A binder to this site on the DUF4326 domain-containing protein from Ravarandavirus must reconcile two kinds of chemistry. The surface is mostly helical and mixes aliphatic and aromatic side chains, which tend to favor burial, with charged and polar groups, which need new partners when their water is displaced. The binder here is a nanobody (VHH), and each round applies one or more edits to the running best. None of these designs has been made or assayed; their structures and binding outcomes are all computed.

Target sequence: MQPPIIIASQRNLSPLLGYTDVRCDRASVLGNPFELTHESQRPQVCAAYKDYFGRNLVASIFTPGEPVKVGSYGLQIARTFKNPTPQQFVAELNRLYDLALSGVKLRLLCWCKPLPCHVDTIQEYLLFSIGYKVEIAPCQIKLF

Starting nanobody: EVQLVESGGGLVQAGGSLRLSCVASGITGNLVGMAWYRQPPGNERDWVATIDGEYTEYADSVKGRFTVSRDNAKNTLYLQMNSLEPEDTATYYCWDQRRDIWGQGTLVTVSS

In silico complex, binder last:
Amino acid sequence: MQPPIIIASQRNLSPLLGYTDVRCDRASVLGNPFELTHESQRPQVCAAYKDYFGRNLVASIFTPGEPVKVGSYGLQIARTFKNPTPQQFVAELNRLYDLALSGVKLRLLCWCKPLPCHVDTIQEYLLFSIGYKVEIAPCQIKLF
Amino acid sequence: EVQLVESGGGLVQAGGSLRLSCVASGITGNLVGMAWYRQPPGNERDWVATIDGEYTEYADSVKGRFTVSRDNAKNTLYLQMNSLEPEDTATYYCWDQRRDIWGQGTLVTVSS
């Protein structure tokens, strides 16, 4: 069975039959606000994005029109960051969720793979949301 | 069809504790964006707590006293309520934000 949601780098991207490509770089409201200025920052950037992601989920209930503040993480903010509202952020997640639940296979596009990136958070959330059960291996269990 | 069923409500003295459960049935996914709301007698529904993924948040009036949690294997949402006050008296509802589905509610009465 083909995975319902996969990640690929836009660098040298080739067509993949059976998958719908979805940009998750800064052209998307799901784009990573945090610029990676040194490779040593990668864990911090990924952790910051995960926190930012969760804050959008909660803020969409209470302050859906007020963008989540990204300046408190101590990281450089990309100039092309869209600064979406929580409502806009969650609307895109819901769109992807609806597609995936309906059986559309998604290929989430970034610039970072095979290295860890913000799209790992997006993929994990969507896979969990649709109830996708990953075959258990000692080093591959991911749960929310 | 998809249903949310709350349970665990009842009568409790001030200072006491209760744990509410919300069991989801008939779902095709997991519980993700979930919340607890409450409706005090004669008042509108107020938000209590949210859990989505690893992220939780609480209304100021319950912060430090209430804890929301989830058991994914059982498709069950919990609300642990400690140090209950008469002002916590309400019908408590769980809400699935993704599916826009409400449970029937469970009544909590806190006596002085």
């Amino acid at each position: 069975m083909q995975p319902p949601i996969i990640i690929a780098s836009q660098r040298n991207l080739s067509p993949l039959l059976g998958y719908t490509d979805v940009r998750c770089d800064r052209a998307s409201v799901l784009g990573n606000p945090f610029e990676l200025t040194h490779e040593s920052q990668r864990p911090q950037v990924c952790a910051a994005y995960k926190d930012y992601f969760g804050r959008n989920l909660v803020a969409s209930i209470f302050t859906p029109g007020e963008p989540v503040k990204v300046g408190s993480y101590g990281l450089q903010i990309a100039r092309t960051f869209k600064n979406p509202t929580p409502q806009q952020f969650v609307a895109e997640l819901n769109r992807l969720y609806d597609l995936a639940l309906s059986g559309v296979k998604l290929r989430l596009l970034c610039w970072c793979k095979p290295l860890p990136c913000h799209v790992d958070t997006i993929q994990e959330y969507l896979l969990f949301s649709i109830g996708y059960k990953v075959e258990i291996a000692p080093c591959q269990i991911k749960l929310f | 069809e998809v249903q949310l069923v709350e349970s665990g409500g009842g009568l409790v003295q001030a200072g006491g504790s209760l744990r509410l459960s919300c069991v989801a049935s008939g779902i095709t996914g997991n519980l993700v964006g979930m919340a607890w709301y409450r409706q005090p007698p004669g008042n509108e529904r107020d938000w209590v707590a949210t859990i989505d993924g690893e992220y939780t948040e609480y209304a100021d009036s319950v912060k430090g006293r209430f804890t929301v949690s989830r058991d994914n294997a059982k498709n069950t949402l919990y609300l642990q309520m400690n140090s209950l006050e008469p002002e916590d008296t309400a019908t408590y509802y769980c809400w699935d934000q993704r599916r826009d589905i409400w449970g029937q509610g469970t009544l909590v009465t806190v006596s002085s």

Residues are numbered sequentially along each chain, without an antibody numbering scheme.

## Round 1: G29->D

With G29->D in CDR1, the nanobody is predicted to bind worse. The glycine only grazes target S129, I130 and G131, whereas the aspartate hydrogen-bonds to target Y97 and rests against I130. However, binder T28 leaves target L101, and binder N30 loses its backbone hydrogen bond to target S129. The new contacts probably come at the cost of the loop's fit, and the edit is dropped.

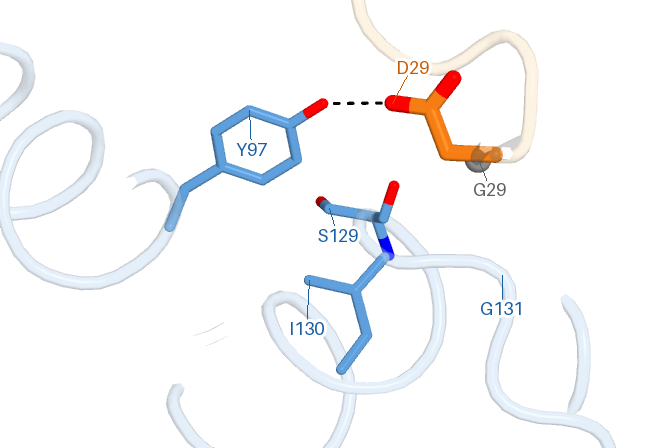
G29->D, with the old residue in gray, the new in orange, and target Y97, S129, I130 and G131 in blue. These views use one predicted model apiece and draw its polar contacts as dashes; the discussion ignores those that don't recur across predictions.

## Round 2: N30->F and Y55->W

Combining N30->F in CDR1 with Y55->W in CDR2 leaves predicted binding about the same. The phenylalanine still touches target F128, but the hydrogen bonds to the backbone of F128 and S129 are gone. The tryptophan extends the tyrosine's contact with target G54 to K50, F53 and L57. A loss in one loop may offset a gain in the other. The starting design remains the running best.

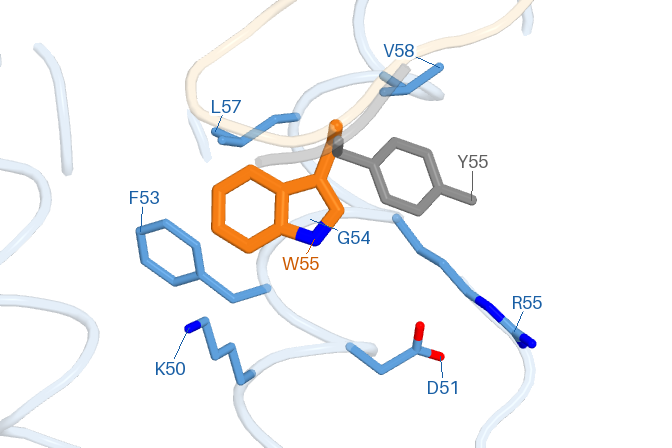
Y55->W beside target K50, F53, G54 and L57.

## Round 3: Y55->G

The predicted effect of Y55->G is strongly negative. The edit removes the ring lying against target G54, and the variant cannot be placed reliably on the target. A glycine in a helix leaves a shallow patch that a flat ring can cover, so losing that cover is a plausible cause. The tyrosine stays.

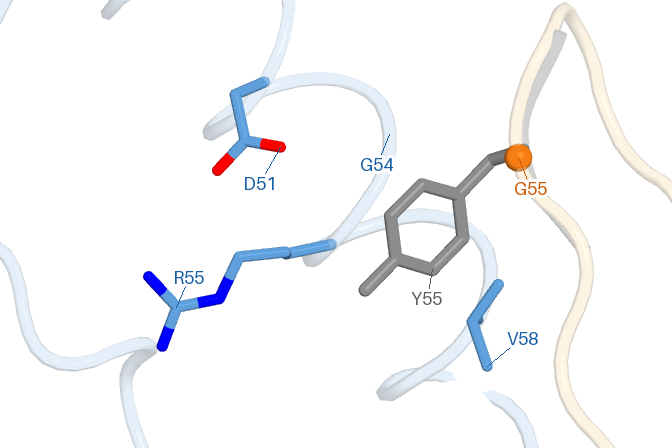
Y55->G laid onto the earlier pose, near target G54 and V58.

## Round 4: N30->D

With N30->D, the modelled interaction gets much weaker, and the edit is discarded. The asparagine lies against target F128 and hydrogen-bonds to its backbone; the variant has no dependable pose. Aspartate is similar in size, but its charged side chain cannot donate a hydrogen bond. Since phenylalanine is tolerated here in round 2, albeit with a second edit, the charge may matter more than the missing donor.

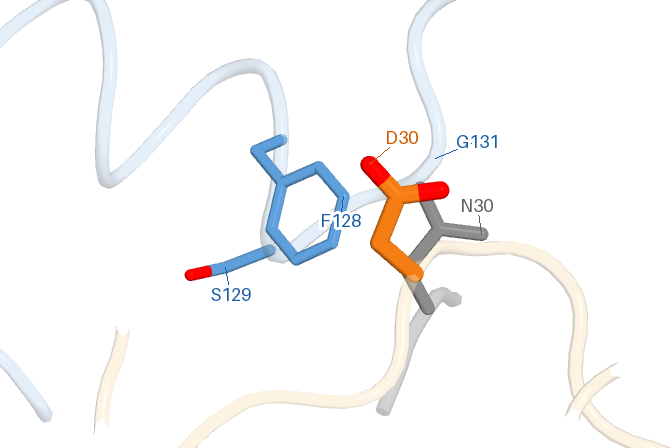
N30->D superimposed on the earlier pose, with target F128, S129 and G131.

## Round 5: Q97->S

The CDR3 edit Q97->S is predicted to bind much better and gives a new running best. The glutamine sits against target I61, which the shorter serine hardly reaches. The contacts do not explain so large a gain, though relief of crowding, or of the cost of burying an amide against a nonpolar group, is possible.

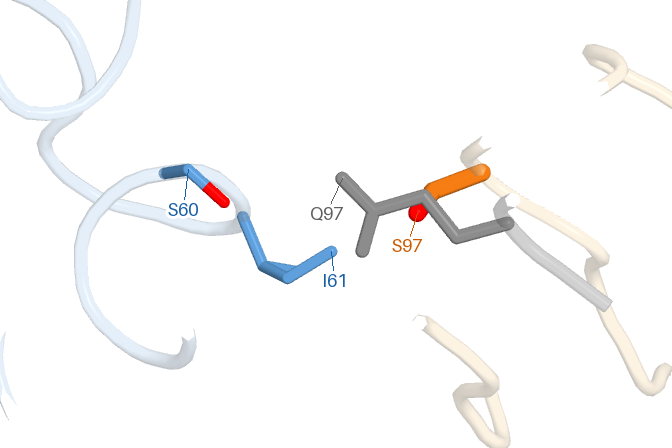
Q97->S next to target S60 and I61.

## Round 6: G29->S and D52->Y

The variant carrying G29->S and D52->Y is inferior by the score and is set aside. The serine gains a hydrogen bond to target Y97. In CDR2, the tyrosine keeps the aspartate's contacts with target L57 and Y125 but lacks its hydrogen bond to Y125. Binder R98 also loses packing against target N94 and Y125. Either edit could be responsible.

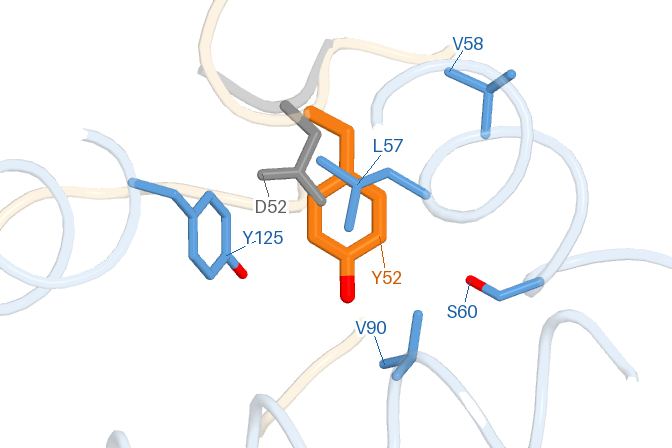
D52->Y among target L57, V58 and Y125.

## Round 7: G29->L and D52->K

Together, G29->L and D52->K make the modelled interaction far weaker, so neither is kept. No reliable binding arrangement emerges. Leucine may crowd the turn where glycine skims target S129 to G131, while lysine brings a positive charge to the largely nonpolar patch of target L57 and Y125. Their effects cannot be separated.

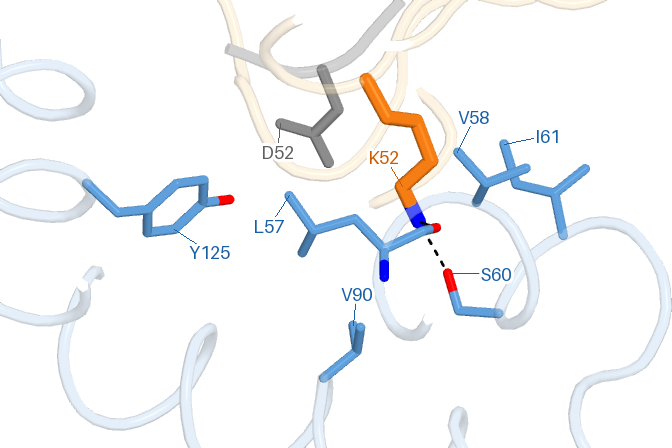
D52->K with target L57, I61 and Y125.

## Round 8: G29->M and E54->Q

The predicted effect of G29->M with E54->Q is negative, and the running best stands. The nanobody shifts, and the methionine finds no stable partner. Binder position 54 trades its salt bridge to target K50 for contact with F128. Binder Y55 reaches target Y125, but binder N30 loses its hold on target F128 and S129. Removing the charge pair or disturbing CDR1 could each cause the shift.

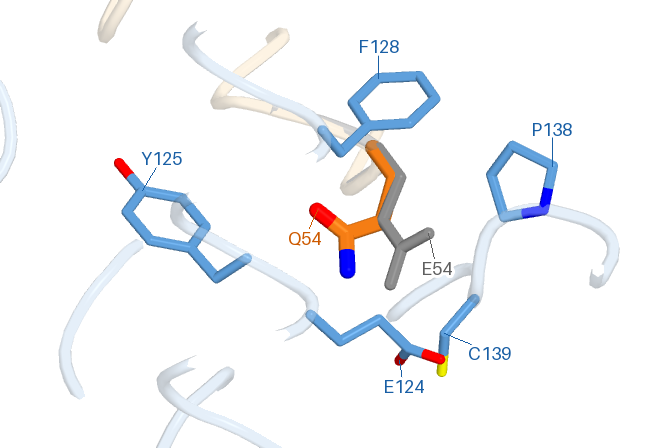
E54->Q near target E124, Y125 and F128, with the old binder laid onto the new pose.

## Round 9: G53->D and R99->G

With G53->D in CDR2 and R99->G in CDR3, the design is predicted to bind much worse, and both edits are dropped. Beforehand, the glycine lightly brushes target Y125 and F128, and the arginine hydrogen-bonds to target Y97; afterwards the pose is uncertain. A carboxylate among aromatic rings may be costly, as may the loss of the arginine's bond.

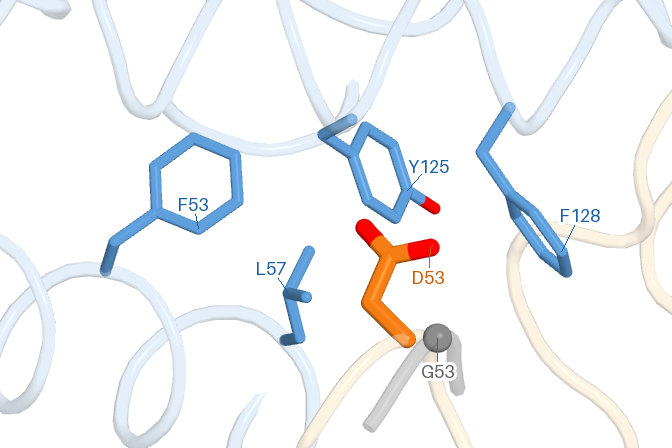
G53->D overlaid on the earlier pose, facing target F53, L57, Y125 and F128.

## Round 10: Y55->L and R99->F

The pair Y55->L and R99->F is far inferior by the score and is not retained. In the running best, binder Y55 hydrogen-bonds to the backbone of target K50 and covers F53, G54 and L57, while binder R99 bonds to target Y97. Neither new side chain can form a hydrogen bond. That may contribute, but there is no trustworthy pose to confirm it.

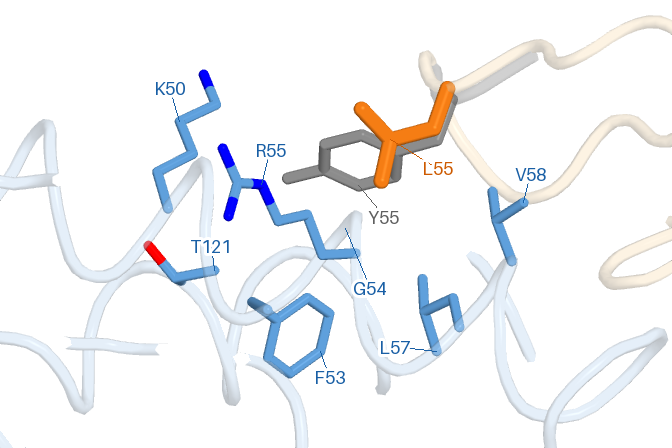
Y55->L placed on the earlier pose, beside target K50, F53, G54 and L57.

## Round 11: G53->W

With G53->W, the modelled interaction gets stronger, and the edit joins Q97->S in the running best. Where glycine scarcely meets target Y125 and F128, the indole contacts both, along with K50, F53, L57, T121 and E124. It appears to fill a hollow between two helices. That burial seems to outweigh two costs: binder Y55 loses target F53, and binder E54 now lies near the like-charged target E124.

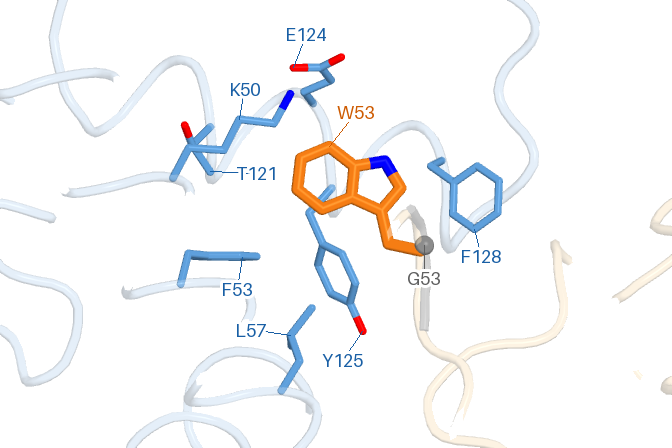
G53->W among target K50, F53, L57, T121, E124, Y125 and F128.

## Round 12: V32->I

The predicted effect of V32->I in CDR1 is roughly neutral, so valine stays. Isoleucine preserves the contacts with target Y125, F128 and S129 and adds Y97, while binder R98 gains target V90. The extra contact brings no evident benefit, suggesting that valine already fills this space adequately.

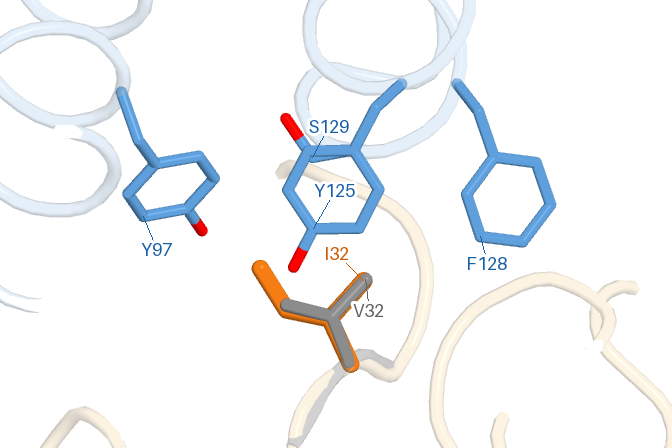
V32->I with target Y97, Y125, F128 and S129.

## Round 13: G33->V

After G33->V in CDR1, the nanobody is predicted to bind much worse, and glycine is retained. The glycine just reaches target I61, and valine adds only a glancing contact with L57. Binder W47 gains target I61, but binder D52 loses its hydrogen bond and packing with target Y125, and binder E57 loses target F62. The branched side chain probably displaces its neighbors.

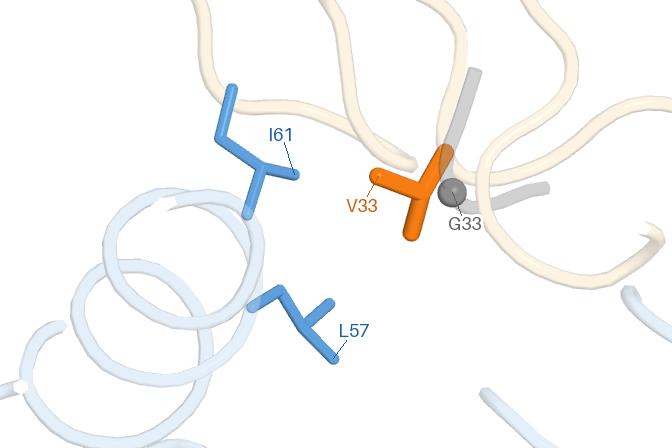
G33->V near target L57 and I61.

## Round 14: E57->Y

The CDR2 edit E57->Y weakens the modelled interaction and is left behind. Glutamate touches target V58 and F62, whereas tyrosine touches only V58, and binder T50 loses its own contact with that valine. Although the patch is nonpolar, the ring seems to fit it less well than the flexible glutamate.

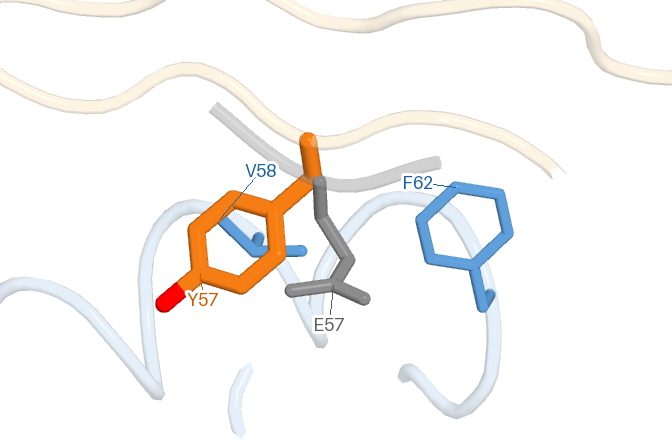
E57->Y beside target V58 and F62.

## Round 15: D52->Y and Y55->F

The combination of D52->Y and Y55->F is superior by the score and becomes the running best. Binder Y52 gives up the hydrogen bond to target Y125 but spans L57, I61 and Y125. Binder F55 rests on target K50 and G54, without the former backbone bond or L57 contact. Binder W47 gains target I61, while binder T50, E57 and R98 lose packing against target V58, F62 and N94, respectively.

Nonpolar burial may repay the lost bonds, but neither edit is isolated. D52->Y also appears in the inferior round 6 variant, so its partner edit or the presence of binder W53 probably matters.

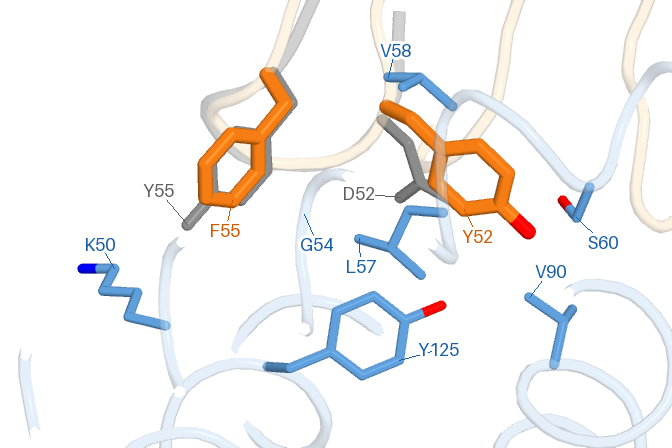
D52->Y and Y55->F with target K50, G54, L57 and Y125.

## Round 16: Y52->L and E54->D

The predicted effect of Y52->L with E54->D is strongly negative, and neither is adopted. Leucine keeps target L57 and I61 and adds V58 but loses Y125, while binder W47 and T50 both lose target I61. Aspartate preserves the salt bridge to target K50 and the proximity to E124. The contacts point toward the missing ring, although the shorter acid may also contribute.

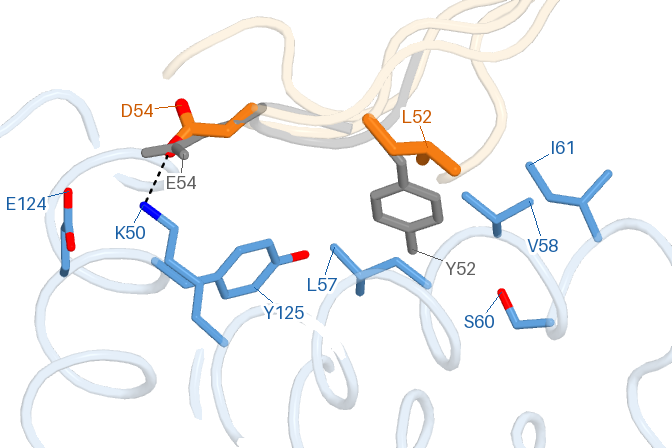
Y52->L and E54->D with target K50, L57, I61, E124 and Y125.

## What the target asks of a binder

The overall best is the round 15 design, which carries D52->Y, G53->W, Y55->F and Q97->S. It is predicted to bind much better than the starting nanobody, and its interface is modelled with confidence.

Final nanobody: EVQLVESGGGLVQAGGSLRLSCVASGITGNLVGMAWYRQPPGNERDWVATIYWEFTEYADSVKGRFTVSRDNAKNTLYLQMNSLEPEDTATYYCWDSRRDIWGQGTLVTVSS

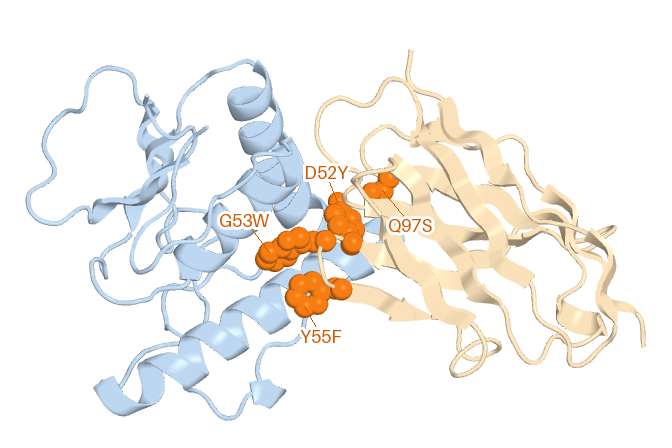
The final complex, with the target in pale blue, the binder in pale orange and the side chains that differ from the start as orange spheres.

The predictions favor an aromatic CDR2: tryptophan at binder position 53 between the target helices and, supported as a pair, tyrosine at 52 across target L57, I61 and Y125 with phenylalanine at 55 over target G54. Binder W47, T50 and W95 also cover target I61, beside which serine is preferred to glutamine at binder position 97. Binder V32 and R70 meet target F128, and isoleucine serves about as well as valine at 32.

Around this core, the favored design keeps its polar anchors: binder N30 bonds to the backbone of target F128 and S129, binder E54 pairs with target K50, and binder R98 bonds to target N94 and Y125. On the binder, the predictions argue against aspartate at 30, valine at 33, glycine at 55 and tyrosine at 57. They also favor keeping G29 and R99, though the evidence comes mostly from paired edits for the first and entirely so for the second.